Reading an antibody interface with a bacterial acyl carrier protein

The starting design is an antibody Fv whose heavy and light chains both rest on a largely acidic face of the target, a bacterial acyl carrier protein.

Target: MFEKLKDMICEYVEVDKNAVTENSRFVEDLGFTSYDFMSMIGELEDTYDIEVEERQAAEIRTVGEAVRYIESLQD

Starting design: VH: QVQLVQSGAEVKKPGASVKVSCKASGYTFTDYIMHWVRQAPGQGLEWMGRINPDTGSTKYAPRLQDRVTMTRDTSTSTVYMELSSLRSEDTAVYYCARTDPKPEPDYWGQGTTVTVSS VL: DVVMTQSPLSLPVTLGQPASISCKSSQSLLRSSGNTYLHWFQQRPGQSPRRLIYKVSNRVSGVPDRFSGSGSGTDFTLKISRVEAEDVGVYYCMQSKKRPHTFGQGTRLEIK

Predicted starting complex, target first:
């Protein structure tokens, strides 16, 4: 999941994939806008057949948090 | 190159079971959800369910939930769909399909014809 | 289940002319993220289906730009600006907002 999410992140923002870590913050470190983040959420929902709850999405700050949340929805 | 190759056609009697295989190649098998979709002769498409090949987790269409089982074997990169208590209305072409990230094409198996007749 | 209703079910078209297919869902396909989970598939004669359009209006890589999608909420349209012989087949809308995922009945496009 982490490697796949890094590939997806690079489709939305211009960052070095190898510099992305689980502690990287979407807004502060990677430069995501709210639009980028919600667009990425839509891609994840479609790719993995999951539904991301708005309240939970609002609490995601880092790549690691996103990975753990997405993995929990695939169970 | 991504490929999904399905097992051959099957003829079954009502009340029997069928198990269709879908062998994946050309990608990391556990990274992508696999869906099963069927199409009765001259009819549209019906989503049957999907499996996460990494965890084995499944979700099934409620209409089929009591008769369908989806499994996978990670060592052979193969998913399976088993449908039990077959009826004539289960006569269809059965497809496996991989869900893609944007904007990539999806990938479908060639289809497996299952005929249920007395 | 979310019911997907397509019209027309049969669509004869003259080569080079436009085609338009309507799809209506029994409930909104919009999620709180702002994404709308309506997709279009093409099935050519004797082939497996393939996705043409995802999330209303986004073309899959390799799909010609003569295909376009539009719509919102419950009402969606697939357009082909100039029909070519290779466009013959059945077109399905599909929703992935709710399980089970559901398809429209299909629209058979034929050259007249």
């Amino acid at each position: 999941m982490f490697e796949k999410l890094k590939d997806m992140i690079c489709e939305y923002v211009e960052v070095d994939k190898n510099a992305v870590t689980e502690n990287s913050r979407f807004v502060e470190d990677l430069g995501f806008t709210s639009y980028d983040f919600m667009s990425m959420i839509g891609e994840l929902e479609d790719t993995y057949d999951i539904e991301v709850e708005e309240r939970q999405a609002a609490e995601i700050r880092t790549v690691g948090e996103a990975v753990r949340y997405i993995e929990s929805l695939q169970d | 190159q991504v490929q999904l190759v399905q097992s051959g056609a099957e003829v079954k009697k009502p009340g029997a079971s069928v198990k269709v295989s879908c062998k994946a190649s050309g990608y990391t098998f556990t990274d992508y959800i696999m869906h099963w979709v069927r199409q009765a002769p001259g009819q549209g498409l019906e989503w049957m369910g999907r499996i996460n090949p990494d965890t084995g987790s499944t979700k099934y269409a409620p209409r089929l939930q009591d008769r369908v089982t989806m499994t996978r074997d990670t060592s052979t990169s193969t998913v399976y769909m088993e449908l039990s208590s077959l009826r004539s209305e289960d006569t269809a072409v059965y497809y496996c399909a991989r869900t893609d990230p944007k904007p990539e094409p999806d990938y479908w198996g060639q289809g497996t014809t299952v005929t249920v007749s007395s | 289940d979310v019911v997907m209703t397509q019209s027309p079910l049969s669509l004869p078209v003259t080569l080079g002319q436009p085609a338009s297919i309507s799809c209506k869902s029994s409930q909104s396909l919009l999620r709180s993220s702002g994404n709308t989970y309506l997709h279009w598939f093409q099935q050519r004669p004797g082939q497996s289906p393939r996705r043409l359009i995802y999330k209303v209006s986004n073309r899959v890589s390799g799909v010609p730009d003569r295909f376009s999608g539009s719509g919102s909420g419950t009402d969606f349209t697939l357009k082909i600006s100039r029909v070519e012989a290779e466009d013959v087949g059945v077109y399905y809308c599909m929703q992935s907002k709710k399980r089970p995922h559901t398809f429209g009945q299909g629209t058979r496009l034929e050259i007249k």

All structures and binding outcomes here are computed predictions, not laboratory measurements. Numbering is sequential along each chain, and antibody residues are marked heavy or light.

Heavy Arg50, light Arg99 and light His101 converge on target Asp49. Light Arg31 and light Tyr37 engage target Glu45, while heavy CDR2 reaches target Gln74 and heavy CDR3 lies against target Glu43 and Thr47. Each step modifies the best design so far, the incumbent, and its substitutions carry forward only if the variant takes that place.

1. Heavy Ser57 hydrogen-bonds to the backbone of target Gln74 and rests against target Asp75. What does heavy p.Ser57Ala do? Prediction: computed binding is essentially unchanged, and the incumbent stays. Alanine only grazes Gln74, which suggests that the serine's hydrogen bond contributes little.

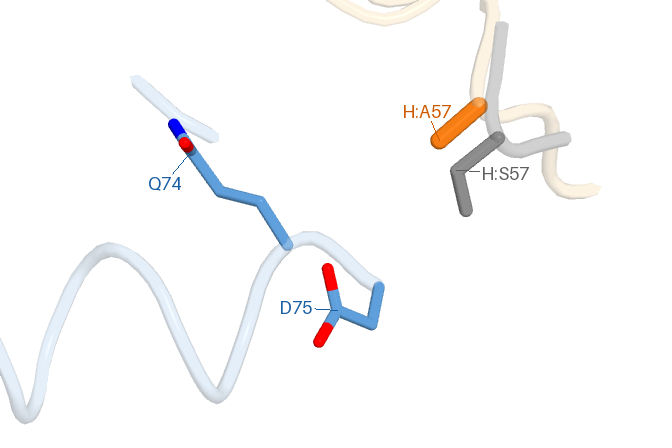
Heavy p.Ser57Ala beside target Gln74 and Asp75, with the old side chain gray, the new one orange and target residues blue. In every panel, a dashed line is a polar contact in that particular model; the discussion ignores those that don't recur across predictions.

2. Light Asn35 bonds to the backbone of target Met38 and lies against target Gly42. What if light p.Asn35Gln accompanies heavy p.Ser57Asn, at the serine bonded to target Gln74? Prediction: the pair is expected to be tolerated, without displacing the incumbent. Glutamine keeps the Met38 bond and light Lys55 gains a salt bridge to target Asp46, but heavy Asn57 makes only faint contact. Gains and losses may cancel.

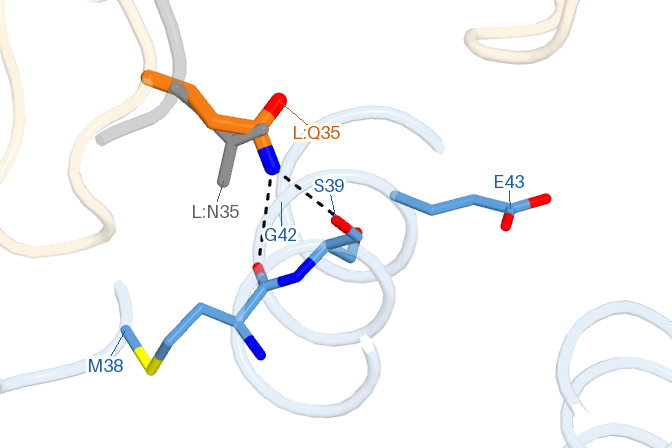
Light p.Asn35Gln near target Met38, Ser39, Gly42 and Glu43.

3. Heavy Asn52 bonds to target Gln74, light Asn35 bonds to target Met38, and light Lys55 skims target Ser39, Gly42 and Glu43. How do heavy p.Asn52Asp, light p.Asn35Ser and light p.Lys55Gln fare together? Prediction: computed binding goes down. The variant has no reliable pose to inspect, though adding an acid and removing a base plausibly suits an acidic target poorly.

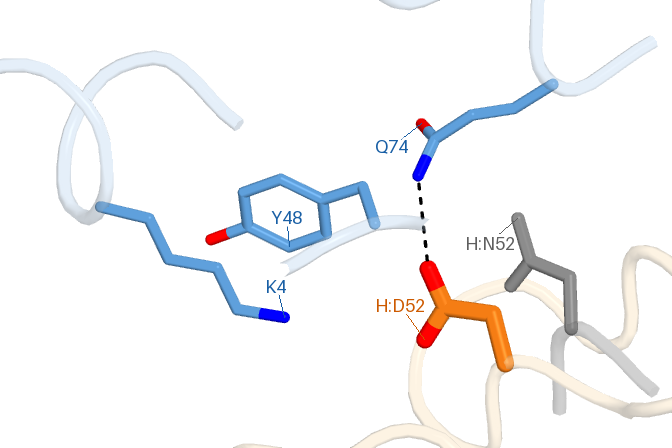
Heavy p.Asn52Asp with target Lys4, Tyr48 and Gln74.

4. Heavy His35 makes no consistent contact with the target. What follows from heavy p.His35Arg? Prediction: modelled binding is greatly improved, and this becomes the incumbent. Arginine forms a salt bridge with target Asp49, and heavy Ile33 and Arg50 add contacts to the same residue, although a few contacts elsewhere lapse. The longer, positive side chain probably reaches a carboxylate that histidine could not engage.

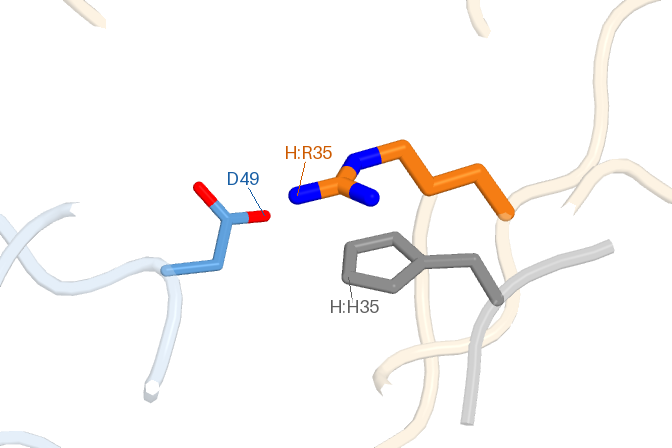
Heavy p.His35Arg and target Asp49.

5. In this incumbent, heavy Asp54 pairs with target Lys4, heavy Ser57 bonds to target Gln74, and heavy Pro101 sits against target Asp46. What comes of heavy p.Asp54Gln, p.Ser57Asp and p.Pro101Leu? Prediction: the variant is expected to be a much weaker binder. Glutamine gives up the Lys4 salt bridge, though heavy Asp31 forms one instead. The new aspartate meets Gln74 without the hydrogen bond. Leucine still touches Asp46, but neighbouring heavy Lys102 loses contacts with target Asp46 and Thr47. Any of these changes could contribute.

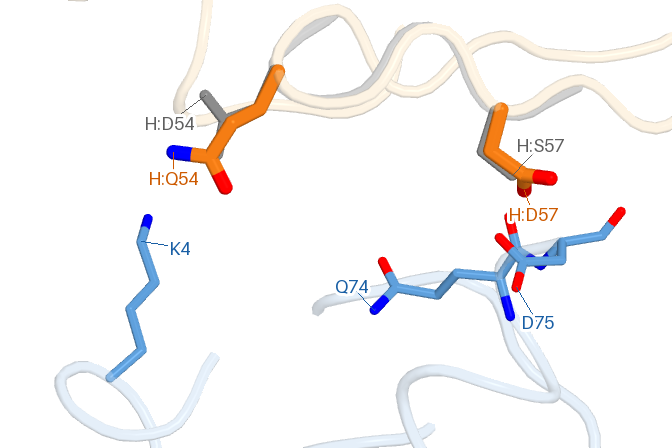
Heavy p.Ser57Asp and p.Asp54Gln with target Lys4, Gln74 and Asp75.

6. Heavy Ile33 nestles against target Tyr48 and Asp49, and heavy Asp54 pairs with target Lys4. What happens with heavy p.Ile33Trp and p.Asp54Glu? Prediction: computed binding falls sharply. No dependable pose emerges. Tryptophan may be too bulky here, but its effect cannot be separated from that of the longer acid.

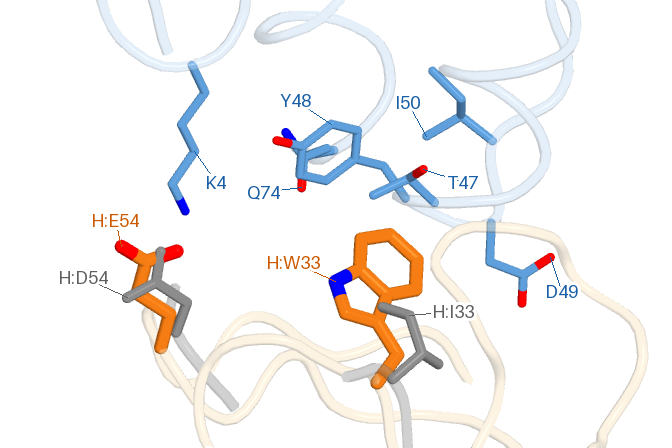
Heavy p.Ile33Trp and p.Asp54Glu laid onto the earlier pose, near target Lys4, Tyr48 and Asp49.

7. Heavy Thr99 has no lasting contact with the target. Does heavy p.Thr99Asn matter? Prediction: it is expected to hurt badly. The variant cannot be placed with confidence, and contacts do not explain the result. Perhaps the branched threonine supports the shape of heavy CDR3.

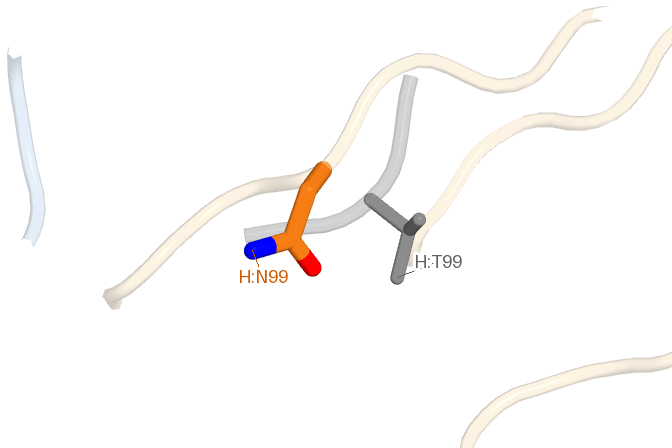
Heavy p.Thr99Asn laid onto the earlier pose, with no target residue close enough to draw.

8. Heavy Arg35 pairs with target Asp49, heavy Thr55 brushes target Gln74, and light Arg99 now pairs with target Glu51. Where do the reversion heavy p.Arg35His, heavy p.Thr55Ile and light p.Arg99His lead? Prediction: computed binding goes up, and all three enter the incumbent. Heavy His35 scarcely reaches Asp49, but light His99 hydrogen-bonds to it, while light Lys98 takes over the Glu51 salt bridge. Isoleucine settles against Gln74, and heavy Thr30 and Asp31 engage target Lys4. Together these gains seem to outweigh the loss of both arginines.

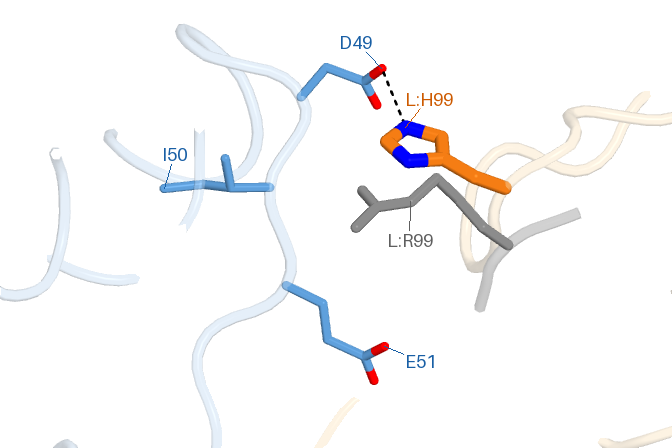
Light p.Arg99His beside target Asp49, Ile50 and Glu51.

9. Heavy Asp100 grazes target Asp46, light Ser96 grazes target Asp49, and light His99 bonds to that same Asp49. What about heavy p.Asp100His with light p.Ser96Tyr and p.His99Lys? Prediction: modelled binding is greatly reduced. Lysine forms a salt bridge with Asp49 and tyrosine bonds to Asp46, yet heavy His100 finds no steady partner and heavy Lys102 leaves target Asp46 and Thr47 for Glu11. The new bonds may not compensate for a disturbed heavy CDR3.

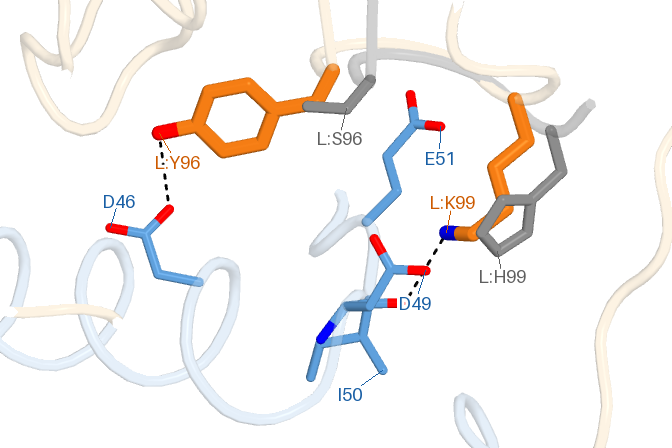
Light p.His99Lys and p.Ser96Tyr with target Asp46, Asp49 and Glu51.

10. Heavy Pro101 and light Tyr37 both press against target Asp46, the tyrosine also hydrogen-bonding to it. How do heavy p.Pro101Asp and light p.Tyr37Asn compare? Prediction: a weaker binder is expected. Asparagine preserves the bond but not the packing, and the new aspartate lies close to Asp46. Charge repulsion is a likely cost, as is lost packing by heavy Lys102.

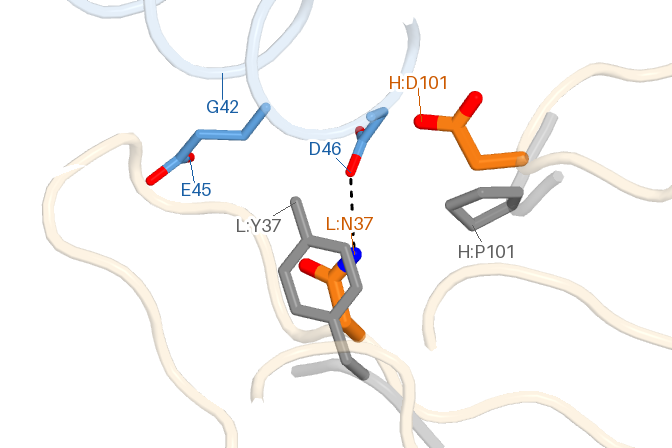
Light p.Tyr37Asn and heavy p.Pro101Asp near target Gly42, Glu45 and Asp46.

11. Heavy Asp54 forms a salt bridge with target Lys4, and light Ser32 leans on target Glu54. What is the effect of heavy p.Asp54Gly with light p.Ser32Asp? Prediction: computed binding holds about level, so the incumbent remains. Glycine loses the bridge, which may be dispensable with heavy Asp31 also serving Lys4. The new aspartate bonds to the backbone of target Glu54 but approaches its negative charge, perhaps an even trade.

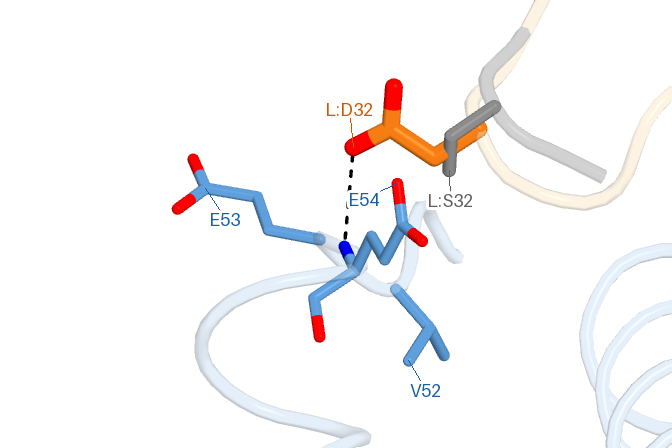
Light p.Ser32Asp beside target Val52, Glu53 and Glu54.

12. Heavy Ser57 bonds to the backbone of target Gln74, and light His101 bonds to target Asp49. What do heavy p.Ser57Gly and light p.His101Arg bring? Prediction: the pair is expected to be damaging. Arginine makes a salt bridge with Asp49, and heavy Thr58 gains a backbone bond to Gln74 as glycine loses most of its contact. The cause is unclear: glycine may loosen its loop, or arginine may crowd a well-occupied site.

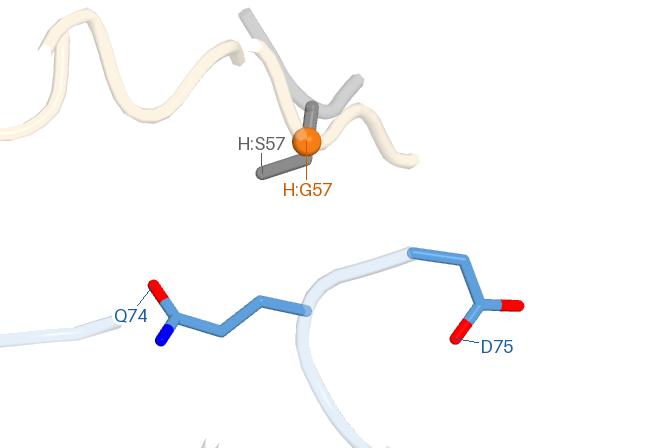
Heavy p.Ser57Gly with target Gln74 and Asp75.

13. Heavy Ser57 still bonds to target Gln74, while light Lys97 only skims target Glu51. What if heavy p.Ser57Ala returns alongside light p.Lys97Asn? Prediction: the pair is expected to help, and both join the incumbent. Alanine rests against Gln74, whose backbone now bonds to heavy Arg50, and heavy Asp54 loses its salt bridge. Asparagine stays at the fringe of Glu51. Since alanine alone is neutral in step 1, the gain may depend on its companion or on the changed surroundings.

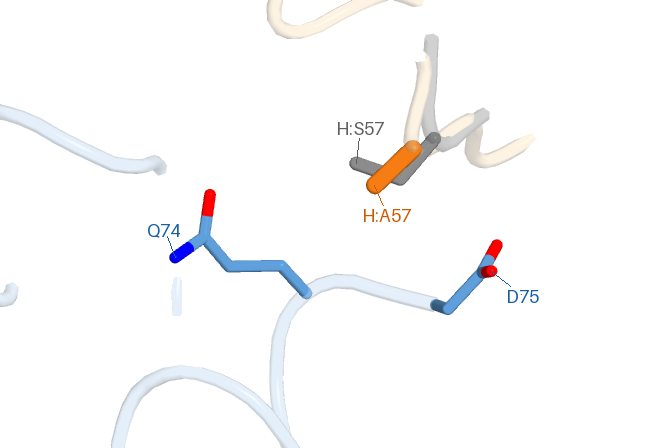
Heavy p.Ser57Ala next to target Gln74 and Asp75.

14. Light Arg31 pairs with target Glu45, bonds to the backbone of target Ile50 and touches target Glu51. What does light p.Arg31His do together with heavy p.Pro101Asp, at the proline against target Asp46? Prediction: computed binding drops steeply. Histidine hydrogen-bonds to target Glu45 and the Val52 backbone, but the salt bridge is gone. Aspartate again faces Asp46, and heavy Lys102 loses packing. Less attraction and more repulsion probably combine.

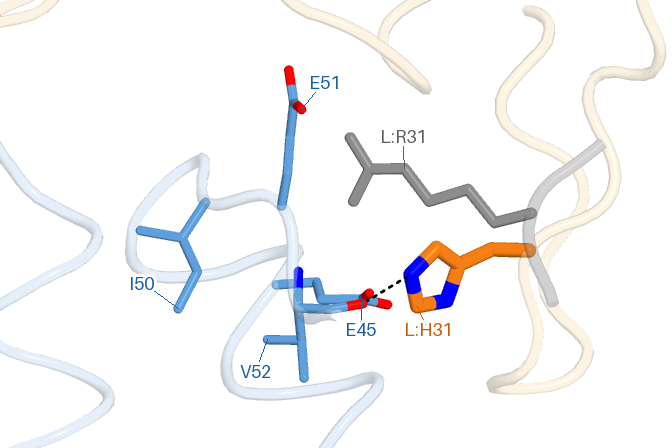
Light p.Arg31His among target Glu45, Ile50, Glu51 and Val52.

15. Heavy Asp54 touches target Lys4, heavy Pro101 touches target Asp46, and light His99 bonds to target Asp49. How does the design respond to heavy p.Asp54Ile, heavy p.Pro101Tyr and light p.His99Asn? Prediction: it is expected to be a far weaker binder. Tyrosine keeps the Asp46 contact and bonds to Asp49, but asparagine disengages and isoleucine hardly meets Lys4. Heavy Lys102 again loses packing, so several losses may add up.

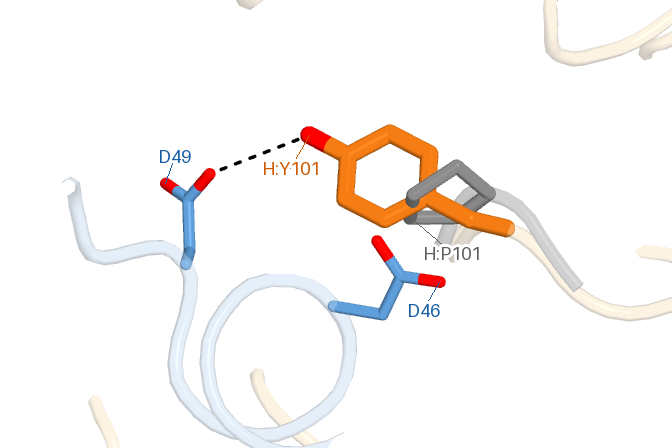
Heavy p.Pro101Tyr with target Asp46 and Asp49.

16. Heavy Pro101 lies against the negatively charged target Asp46. What does heavy p.Pro101Arg do alone? Prediction: modelled binding is reduced. Arginine forms no salt bridge and merely brushes target Thr47, while heavy Lys102 loses its hold on Asp46 and Thr47. Every variant replacing this proline costs Lys102 contacts, suggesting that the rigid ring positions its neighbour.

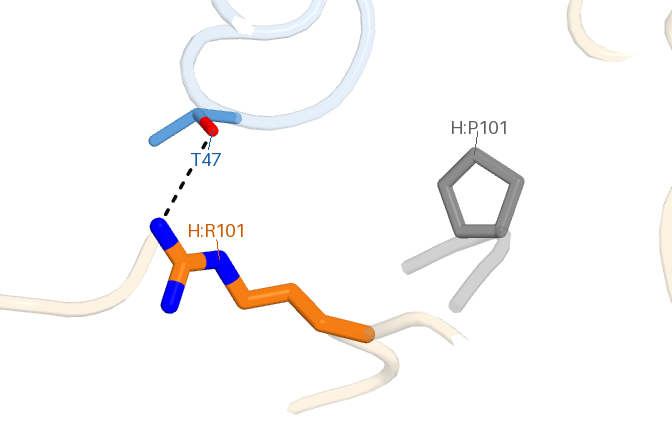
Heavy p.Pro101Arg near target Thr47, with the old binder laid onto the new pose.

The best design overall is the incumbent from step 13, which has a confidently modelled interface and is predicted to bind far better than the start. It carries heavy p.Thr55Ile and p.Ser57Ala with light p.Lys97Asn and p.Arg99His.

Final design: VH: QVQLVQSGAEVKKPGASVKVSCKASGYTFTDYIMHWVRQAPGQGLEWMGRINPDIGATKYAPRLQDRVTMTRDTSTSTVYMELSSLRSEDTAVYYCARTDPKPEPDYWGQGTTVTVSS VL: DVVMTQSPLSLPVTLGQPASISCKSSQSLLRSSGNTYLHWFQQRPGQSPRRLIYKVSNRVSGVPDRFSGSGSGTDFTLKISRVEAEDVGVYYCMQSNKHPHTFGQGTRLEIK

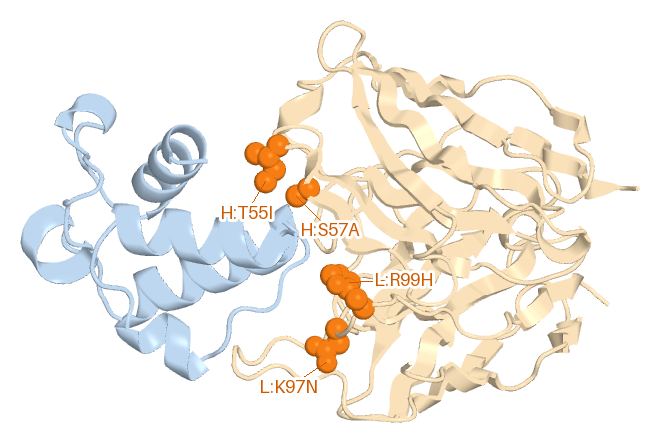
The final complex, with the target pale blue, the binder pale orange and side chains that differ from the start as orange spheres.

The predictions favor well-placed hydrogen-bond donors and positive charges around the target's acids. Target Asp49 is central, held by heavy Arg50 and light His99 and His101; arginine at heavy position 35 also serves it well in an earlier setting. Light Arg31 pairs with target Glu45, light Lys98 with target Glu51, and light Tyr37 and Lys55 engage target Asp46. Heavy Asp31 supplies an acid for target Lys4.

They also favor a particular fit: heavy Ile33 against target Tyr48, nonpolar heavy Ile55 and Ala57 joining polar heavy Asn52 around target Gln74, and a heavy CDR3 that keeps Thr99 and Pro101, with its Lys102 lying across target Asp46 and Thr47. They disfavor replacing that threonine or proline and, less certainly because the substitutions come in groups, an acid facing target Asp46, bulk at heavy position 33 or loss of light Arg31. An extra salt bridge to target Asp49 does not guarantee better predicted binding.